The nanobody discussed here covers a mostly helical surface of UPF0122 protein FTV88_2031, from Eubacteriales. A patch of aromatic and leucine side chains lies at one end of the site, and the target's charged C-terminal tail lies at the other.

Target sequence: MVEESSLDKFNRMNLLIDFYGQLLTERQRQVLSLYYEDNLSLGEIAADFSVSRQAIFDLLKRAEKLLEGYEEKLGLVNRWQQERAKLIDMVKDMEDTLRQRDWSKMEDLVQSFSKAIEEGRE

Starting nanobody: EVQLVESGGGVVQPGRSLRLSCAASGFTFSSSYMHWVRQAPGKGLEWIGKINSGGSTDYNPSLKSLVTISRDDSTNTLYLQMNSLRAEDTAIYYCARVRKSYFSPIRWYWGKGTLVTVSS

Predicted starting complex, target first:
Amino acid sequence: MVEESSLDKFNRMNLLIDFYGQLLTERQRQVLSLYYEDNLSLGEIAADFSVSRQAIFDLLKRAEKLLEGYEEKLGLVNRWQQERAKLIDMVKDMEDTLRQRDWSKMEDLVQSFSKAIEEGRE
Amino acid sequence: EVQLVESGGGVVQPGRSLRLSCAASGFTFSSSYMHWVRQAPGKGLEWIGKINSGGSTDYNPSLKSLVTISRDDSTNTLYLQMNSLRAEDTAIYYCARVRKSYFSPIRWYWGKGTLVTVSS
């Protein structure tokens, strides 16, 4: 639970950065990237920026709060995750259908999958 | 590199109309889905609507009667037409481009925004 929750938060922050990062200041983006993408510690980042560890922590927390606020209002990450989950379920259905050699059902599933990909491009 | 530059903002009187533009470069505009989003002072982001590569639009229900999104693929320009402007429409307006791929990383690209102030 705790390990899964911590990994989920790390993955969530990377998605929020990909979706909303350009709305942040350049310094906020740089600190987020060093921390979440490059795995630098707060101390290492602080040294790079010649500021205190607390200053980096405060900047990071403010940036994270902004990202979560954007998602609260727009829900772009949540929508993308729901679309992706539907596609994964369709692939599982295709695997089962293939094992059953039900070629008629497979043809229907391929059509449904193609439509879902087209709709997900929105 | 992807660039989105909004223009057409400024001070406008209530009841008037305003057309915003978003100049796009660095990607294939004609195949992209485009969005408009705004942020009023002291408020969170509010999604206005989107337009797909085929020209179909989808709008925030609360704004549907007041806005029209269009695109000109020959000039790589996205438009937002706003009518019957009210003081509450005062905001920074952003255009955004999304490149979706289930086989490569997703990324959203945002413009710098253009300020619209509705004031008498």
């Amino acid at each position: 639970m705790v390990e899964e929750s911590s990994l989920d938060k790390f993955n969530r922050m990377n998605l929020l950065i990909d979706f909303y990062g350009q709305l942040l200041t350049e310094r906020q983006r740089q600190v987020l990237s060093l921390y979440y993408e490059d795995n630098l510690s707060l101390g290492e980042i602080a040294a790079d920026f010649s500021v205190s560890r607390q200053a980096i922590f405060d900047l990071l927390k403010r940036a994270e709060k902004l990202l979560e606020g954007y998602e609260e209002k727009l829900g772009l990450v949540n929508r993308w995750q729901q679309e992706r989950a539907k596609l994964i379920d369709m692939v599982k259905d295709m695997e089962d259908t293939l094992r059953q050699r039900d070629w008629s059902k497979m043809e229907d599933l391929v059509q449904s999958f193609s439509k879902a990909i087209e709709e997900g491009r929105e | 590199e992807v660039q989105l530059v909004e223009s057409g903002g400024g001070v406008v009187q209530p009841g008037r109309s305003l057309r915003l533009s978003c100049a796009a470069s660095g990607f294939t505009f004609s195949s992209s889905y485009m969005h408009w989003v705004r942020q009023a002072p002291g408020k969170g982001l509010e999604w206005i609507g989107k337009i797909n590569s085929g020209g179909s639009t989808d709008y925030n229900p609360s704004l549907k009667s007041l806005v029209t999104i269009s695109r000109d693929d020959s000039t790589n320009t996205l438009y937002l037409q706003m009518n019957s402007l009210r003081a509450e429409d005062t905001a920074i307006y952003y255009c955004a481009r999304v490149r979706k791929s289930y086989f490569s990383p997703i990324r959203w690209y945002w413009g710098k925004g253009t300020l619209v102030t509705v004031s008498s």

Numbering runs sequentially along each chain and follows no antibody scheme. All structures and outcomes below are computed predictions, and none has been checked by experiment.

At the start, binder framework residues L45, Y94 and W110, together with CDR3 residues I106 and W108, cover target F19, Y20, L23, Y70, L74, L76 and W80. Binder Y33, K50 and K100 meet the tail. Each mutant is made from and compared with the template, meaning the best design so far.

### Mutant 1: Y102->R

Binder Y102, in CDR3, hydrogen-bonds to target E83 and rests against R84 and L87. Arginine here is strongly disfavored by the calculation. No reliable pose emerges, but losing the ring and putting a positive charge beside target R84 are both plausible costs.

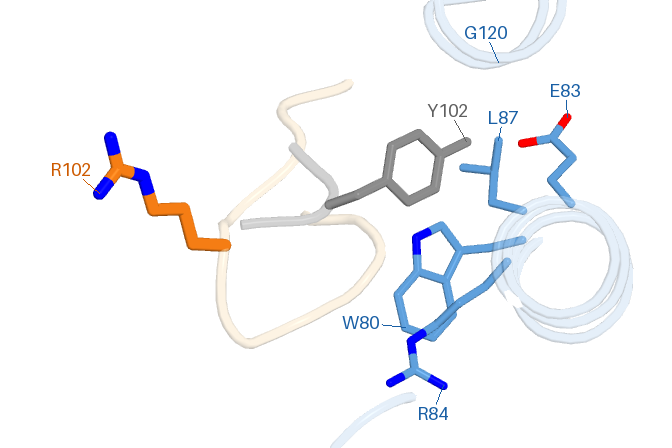
Y102->R laid onto the earlier design's pose, with the old side chain in gray, the new one in orange, and target residues including E83, R84 and L87 in blue. These views use one predicted model apiece and draw its polar contacts as dashes; the text follows the consensus of the predictions, so the two can differ.

### Mutant 2: K100->D

In CDR3, K100 forms a salt bridge with target E83, hydrogen-bonds to the G120 backbone and lies against R121. With the charge reversed, predicted binding is much stronger, and this mutant becomes the template.

D100 itself makes no lasting target contact. However, the binder's S31 backbone now hydrogen-bonds to target R121, and binder Y33 to target E118. Removing a positive charge near R121 may let the tail settle against CDR1, which would make the original salt bridge worth giving up.

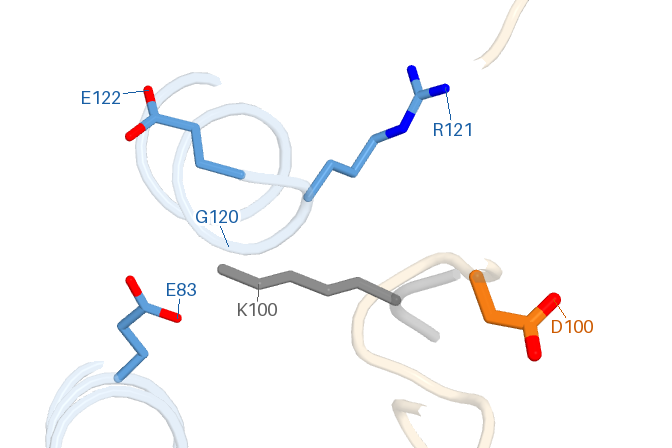
K100->D with target E83, G120, R121 and E122.

### Mutant 3: S31->W and Y33->K

Both CDR1 residues make the hydrogen bonds just described, and Y33 also lies against target R121 and E122. The pair is predicted to destabilize the complex severely. W31 finds no stable partner, and K33 keeps only the contact with target E122. A loosened hold on the tail probably explains this, though the two mutations' effects cannot be separated.

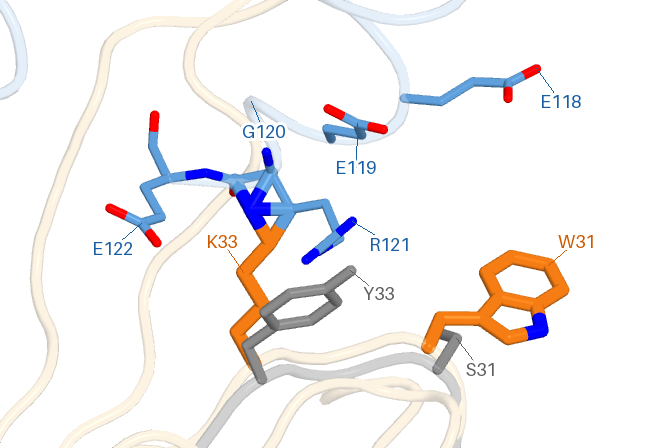
S31->W and Y33->K with target residues E118 through E122.

### Mutant 4: H35->E

H35, in CDR1, only grazes target E122. Glutamate is inferior by the score. It gains a salt bridge with target R79, and binder V37 reaches target L74, but binder K50 now sits near the like-charged R79 and Y33 loses its bond to target E118. Those side effects may outweigh the new ion pair.

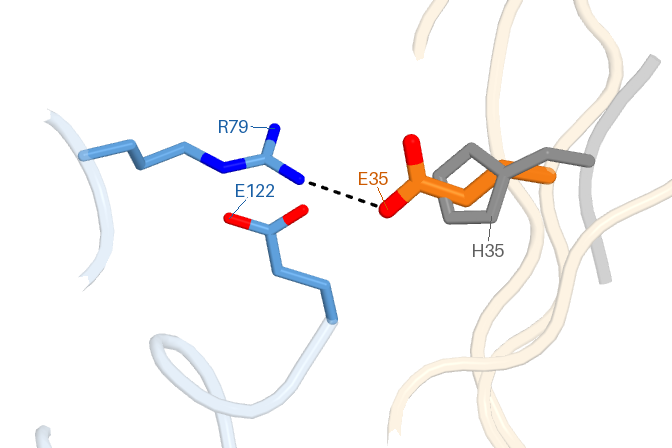
H35->E with target R79 and E122.

### Mutant 5: S101->R

S101, in CDR3, has marginal contact with target R121. Predicted binding is weaker with arginine, which forms no persistent target contact. Repulsion from R121 is possible, but the contacts do not establish a cause.

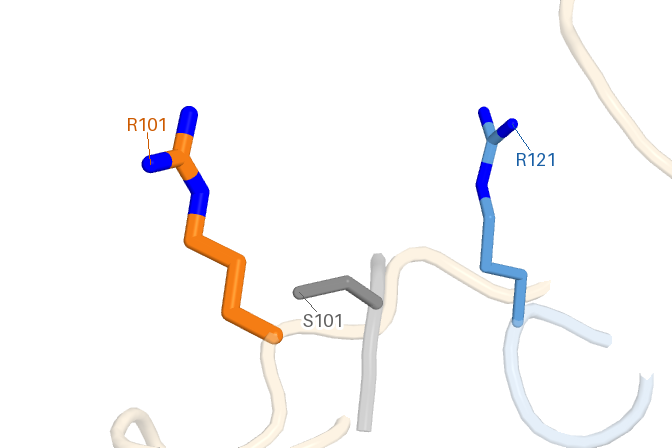
S101->R with target R121.

### Mutant 6: W108->Y

The CDR3 tryptophan sits against target F19 and L76. Tyrosine is predicted to be tolerated, with essentially no change, and the template keeps W108. The smaller ring touches the same residues, suggesting that either aromatic can cover this hydrophobic spot.

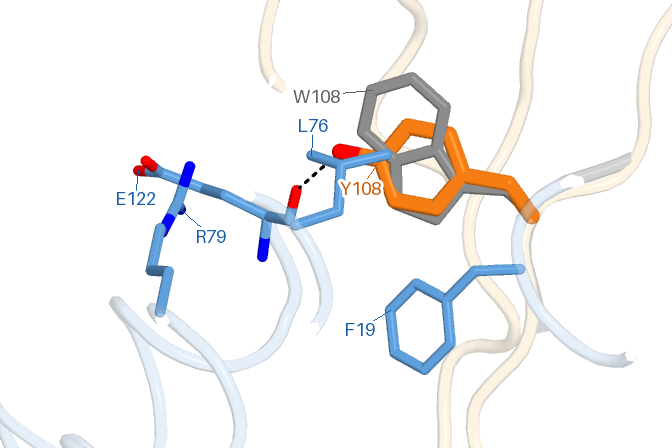
W108->Y with target F19, L76, R79 and E122.

### Mutant 7: Y33->D

Binder Y33 hydrogen-bonds to target E118 and leans on R121 and E122. Aspartate is predicted to be very damaging, and the complex cannot be modelled with confidence. A short carboxylate probably fails to replace the ring's packing, and it may repel the tail's glutamates.

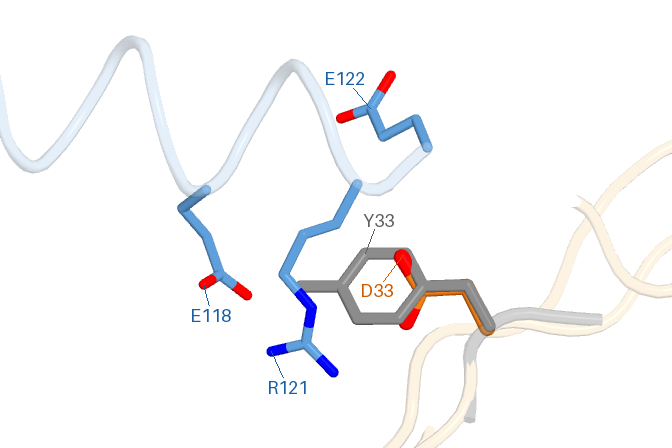
Y33->D laid onto the earlier design's pose, with target E118, R121 and E122.

### Mutant 8: Y33->R and R107->Q

This mutant changes the same tail-binding tyrosine along with CDR3 residue R107, which in this template just brushes target D18. The calculation disfavors the combination.

Q107 lies against target D18 and hydrogen-bonds to its backbone, while R33 only skims the tail. The bond from binder S31 to target R121 disappears, as does the salt bridge from binder K50 to target E122. Losses at the tail seem to dominate, but neither mutation is isolated.

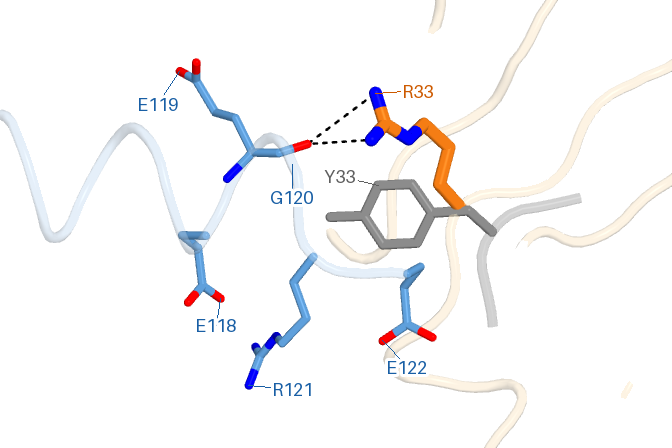
Y33->R with target residues E118 through E122.

### Mutant 9: R107->W

Here binder R107, with its light touch on target D18, changes alone. Predicted binding is far weaker, and there is no trustworthy pose to inspect. A bulky, neutral indole may suit this acidic neighbor less well than a flexible, polar side chain.

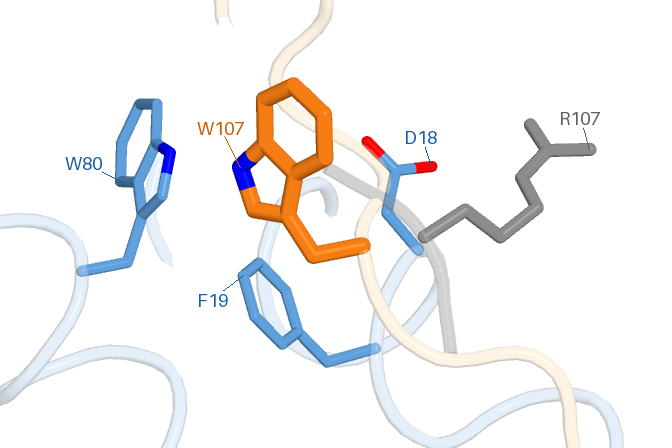
R107->W with target D18, F19 and W80.

### Mutant 10: V98->H

V98, near the beginning of CDR3, makes faint contact with target R121 and E122. Histidine is about equal by the score, so valine stays. H98 is similarly peripheral, grazing target G120 and R121, which may be why little changes.

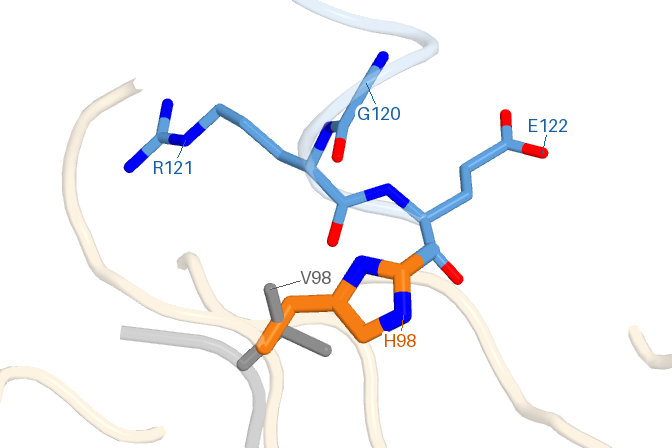
V98->H with target G120, R121 and E122.

### Mutant 11: K50->W

K50, in CDR2, lies against target E122 and forms a salt bridge with it. Tryptophan is heavily disfavored by the calculation. The pose is uncertain, but the mutation removes a complementary charge and may also crowd the tail.

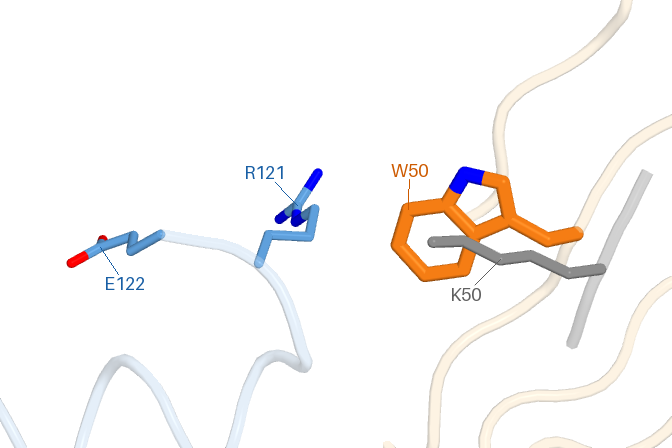
K50->W with target R121 and E122.

### Mutant 12: K50->N

The same lysine, paired with target E122, now becomes a small, neutral amide. This is predicted to destabilize the complex greatly. N50 hardly reaches E122. Since large and small replacements both fare badly, lysine's charge and reach probably matter more than crowding does.

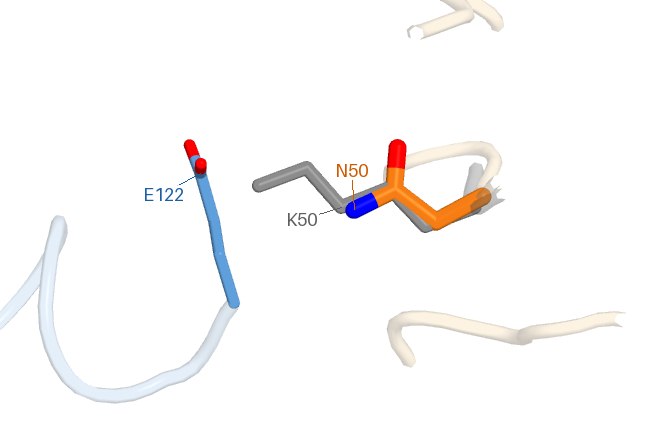
K50->N with target E122.

### Mutant 13: V98->A

Binder V98, at the fringe of target R121 and E122, is trimmed to alanine. The mutation is predicted to be advantageous and joins K100->D in the template. A98 sits against target E122, and the binder's D100 backbone gains a hydrogen bond to target R121. The smaller side chain apparently lets the tail come closer.

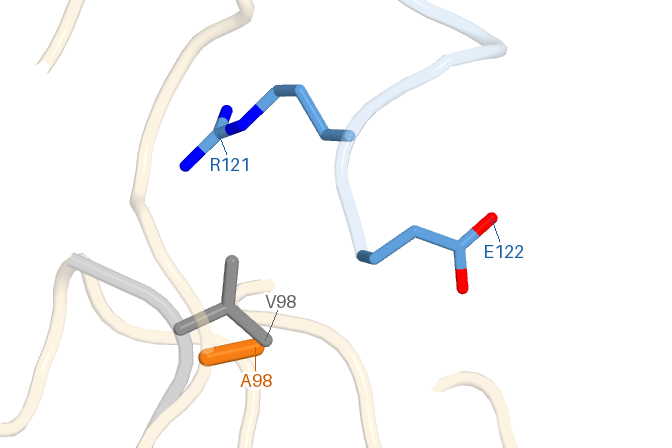
V98->A with target R121 and E122.

### Mutant 14: S32->Y

S32, in CDR1, has no regular contact with the target. Predicted binding is about the same with tyrosine, and the template is unchanged. Y32 lightly touches target R121 and binder R99 settles against target W80, seemingly too little to matter.

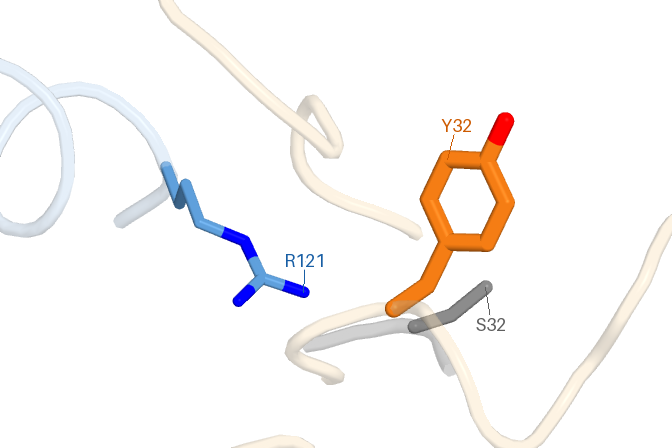
S32->Y with target R121.

### Mutant 15: Y109->D

Y109, at the end of CDR3, scarcely touches target Q22. The aspartate mutant is inferior by the score.

D109 is just as loosely engaged, but other contacts shift. Binder P105 now meets target L15, D18 and W80, while binder W108 loses its backbone bond to D18, and H35 and D100 lose their hydrogen bonds to the tail. The tyrosine may therefore support the shape of CDR3.

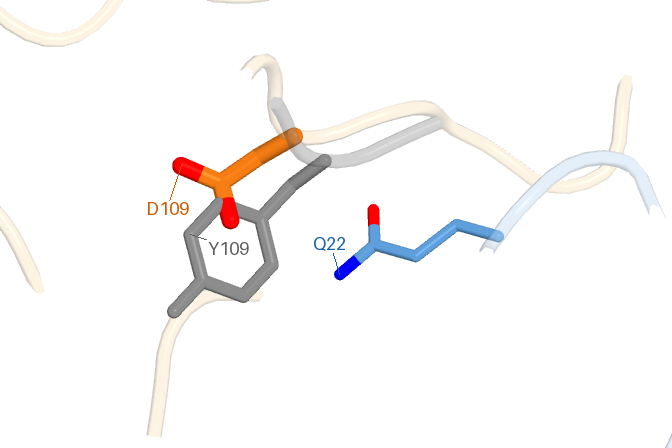
Y109->D with target Q22.

### Mutant 16: S32->Y and R99->P

Binder S32 lacks a steady partner, and R99, in CDR3, only brushes target W80, G120 and E122. Together the mutations are predicted to stabilize the complex, and both enter the template.

Y32 grazes target R121, and P99 has no consistent contact. Elsewhere, binder V37 meets target L74 and binder K50 hydrogen-bonds to the R121 backbone, while D100 loses its bond to R121. Because S32->Y alone is neutral, the gain appears to need proline, either by itself or with Y32. Proline restricts the backbone and may hold CDR3 in a suitable shape.

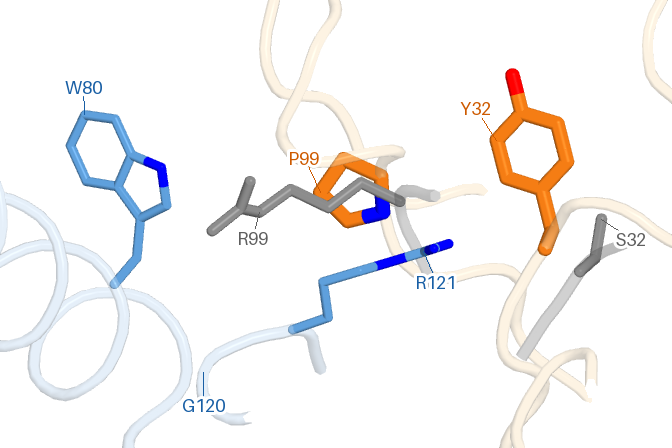
S32->Y and R99->P with target W80, G120 and R121.

### Mutant 17: A98->R

Binder A98 rests against target E122. With arginine, predicted binding is weaker. R98 forms a salt bridge with target E83, bonds to the G120 backbone and lies along R121. However, binder V37 loses target L74, binder W108 loses target E122, and K50 loses its bond to the tail's backbone. The long side chain probably makes its contacts at the expense of the overall fit.

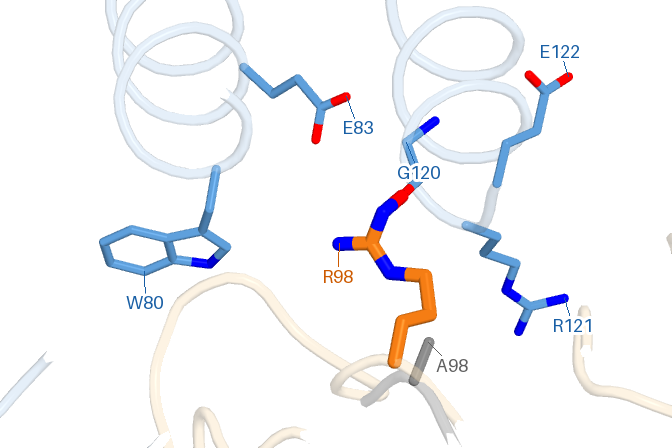
A98->R with target E83, G120, R121 and E122.

### Mutant 18: Y33->R and Y102->F

Binder Y33 still holds target E118, R121 and E122, while Y102 in this template lies against target I117. This pair is disfavored by the calculation.

F102 contacts target L87 and binder N52 reaches target E122, but R33 barely engages the tail, and binder S31, H35 and K50 all lose hydrogen bonds to it. That resembles the other mutants lacking Y33, although removing the hydroxyl at position 102 may contribute.

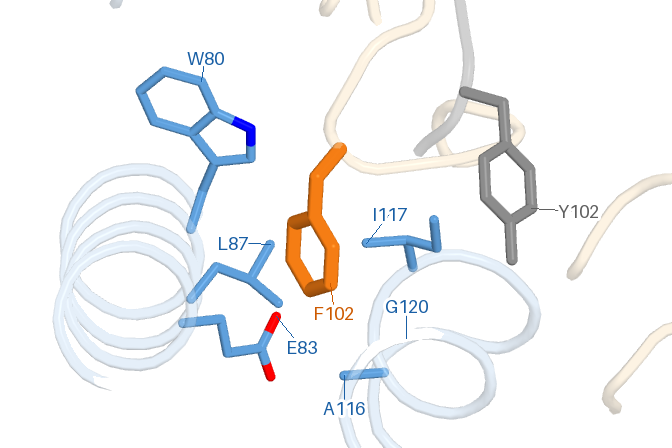
Y102->F, with the old binder laid onto the new pose, among target residues including E83, L87 and I117.

### The resulting design

The best design of the series is mutant 16, which carries S32->Y, V98->A, R99->P and K100->D. Its predicted binding is much stronger than that of the start, and its interface is modelled with confidence.

Final sequence: EVQLVESGGGVVQPGRSLRLSCAASGFTFSSYYMHWVRQAPGKGLEWIGKINSGGSTDYNPSLKSLVTISRDDSTNTLYLQMNSLRAEDTAIYYCARAPDSYFSPIRWYWGKGTLVTVSS

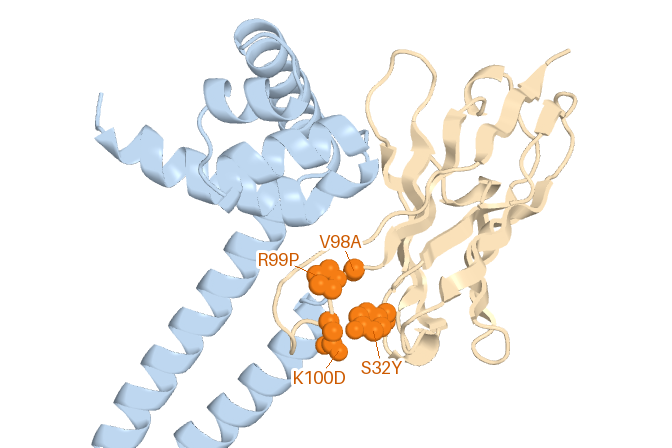
The whole final complex, with the target in pale blue, the binder in pale orange and the side chains that differ from the start as orange spheres.

### What this target wants from a binder

The favored design covers the helical patch with hydrophobic side chains: binder V37, L45, Y94, I106, W108 and W110. Of these, only position 108 is varied, and it tolerates tyrosine. At the patch's edge, target D18 takes a backbone hydrogen bond from binder W108 and a salt bridge from R107, where tryptophan is strongly disfavored.

Around the target's tail, the predictions favor tyrosine at binder position 33 for packing and hydrogen bonding, histidine at 35 and a long, positive lysine at 50. In CDR3 they favor a small alanine at 98, proline at 99 (seen only alongside Y32), aspartate over lysine at 100, and keeping the tyrosines at 102 and 109.

They argue against arginine at binder positions 98, 101 and 102, and against acidic side chains at 33, 35 and 109. A new salt bridge is not enough in these models when it comes at the cost of the binder's hydrogen bonds to target E118 or R121.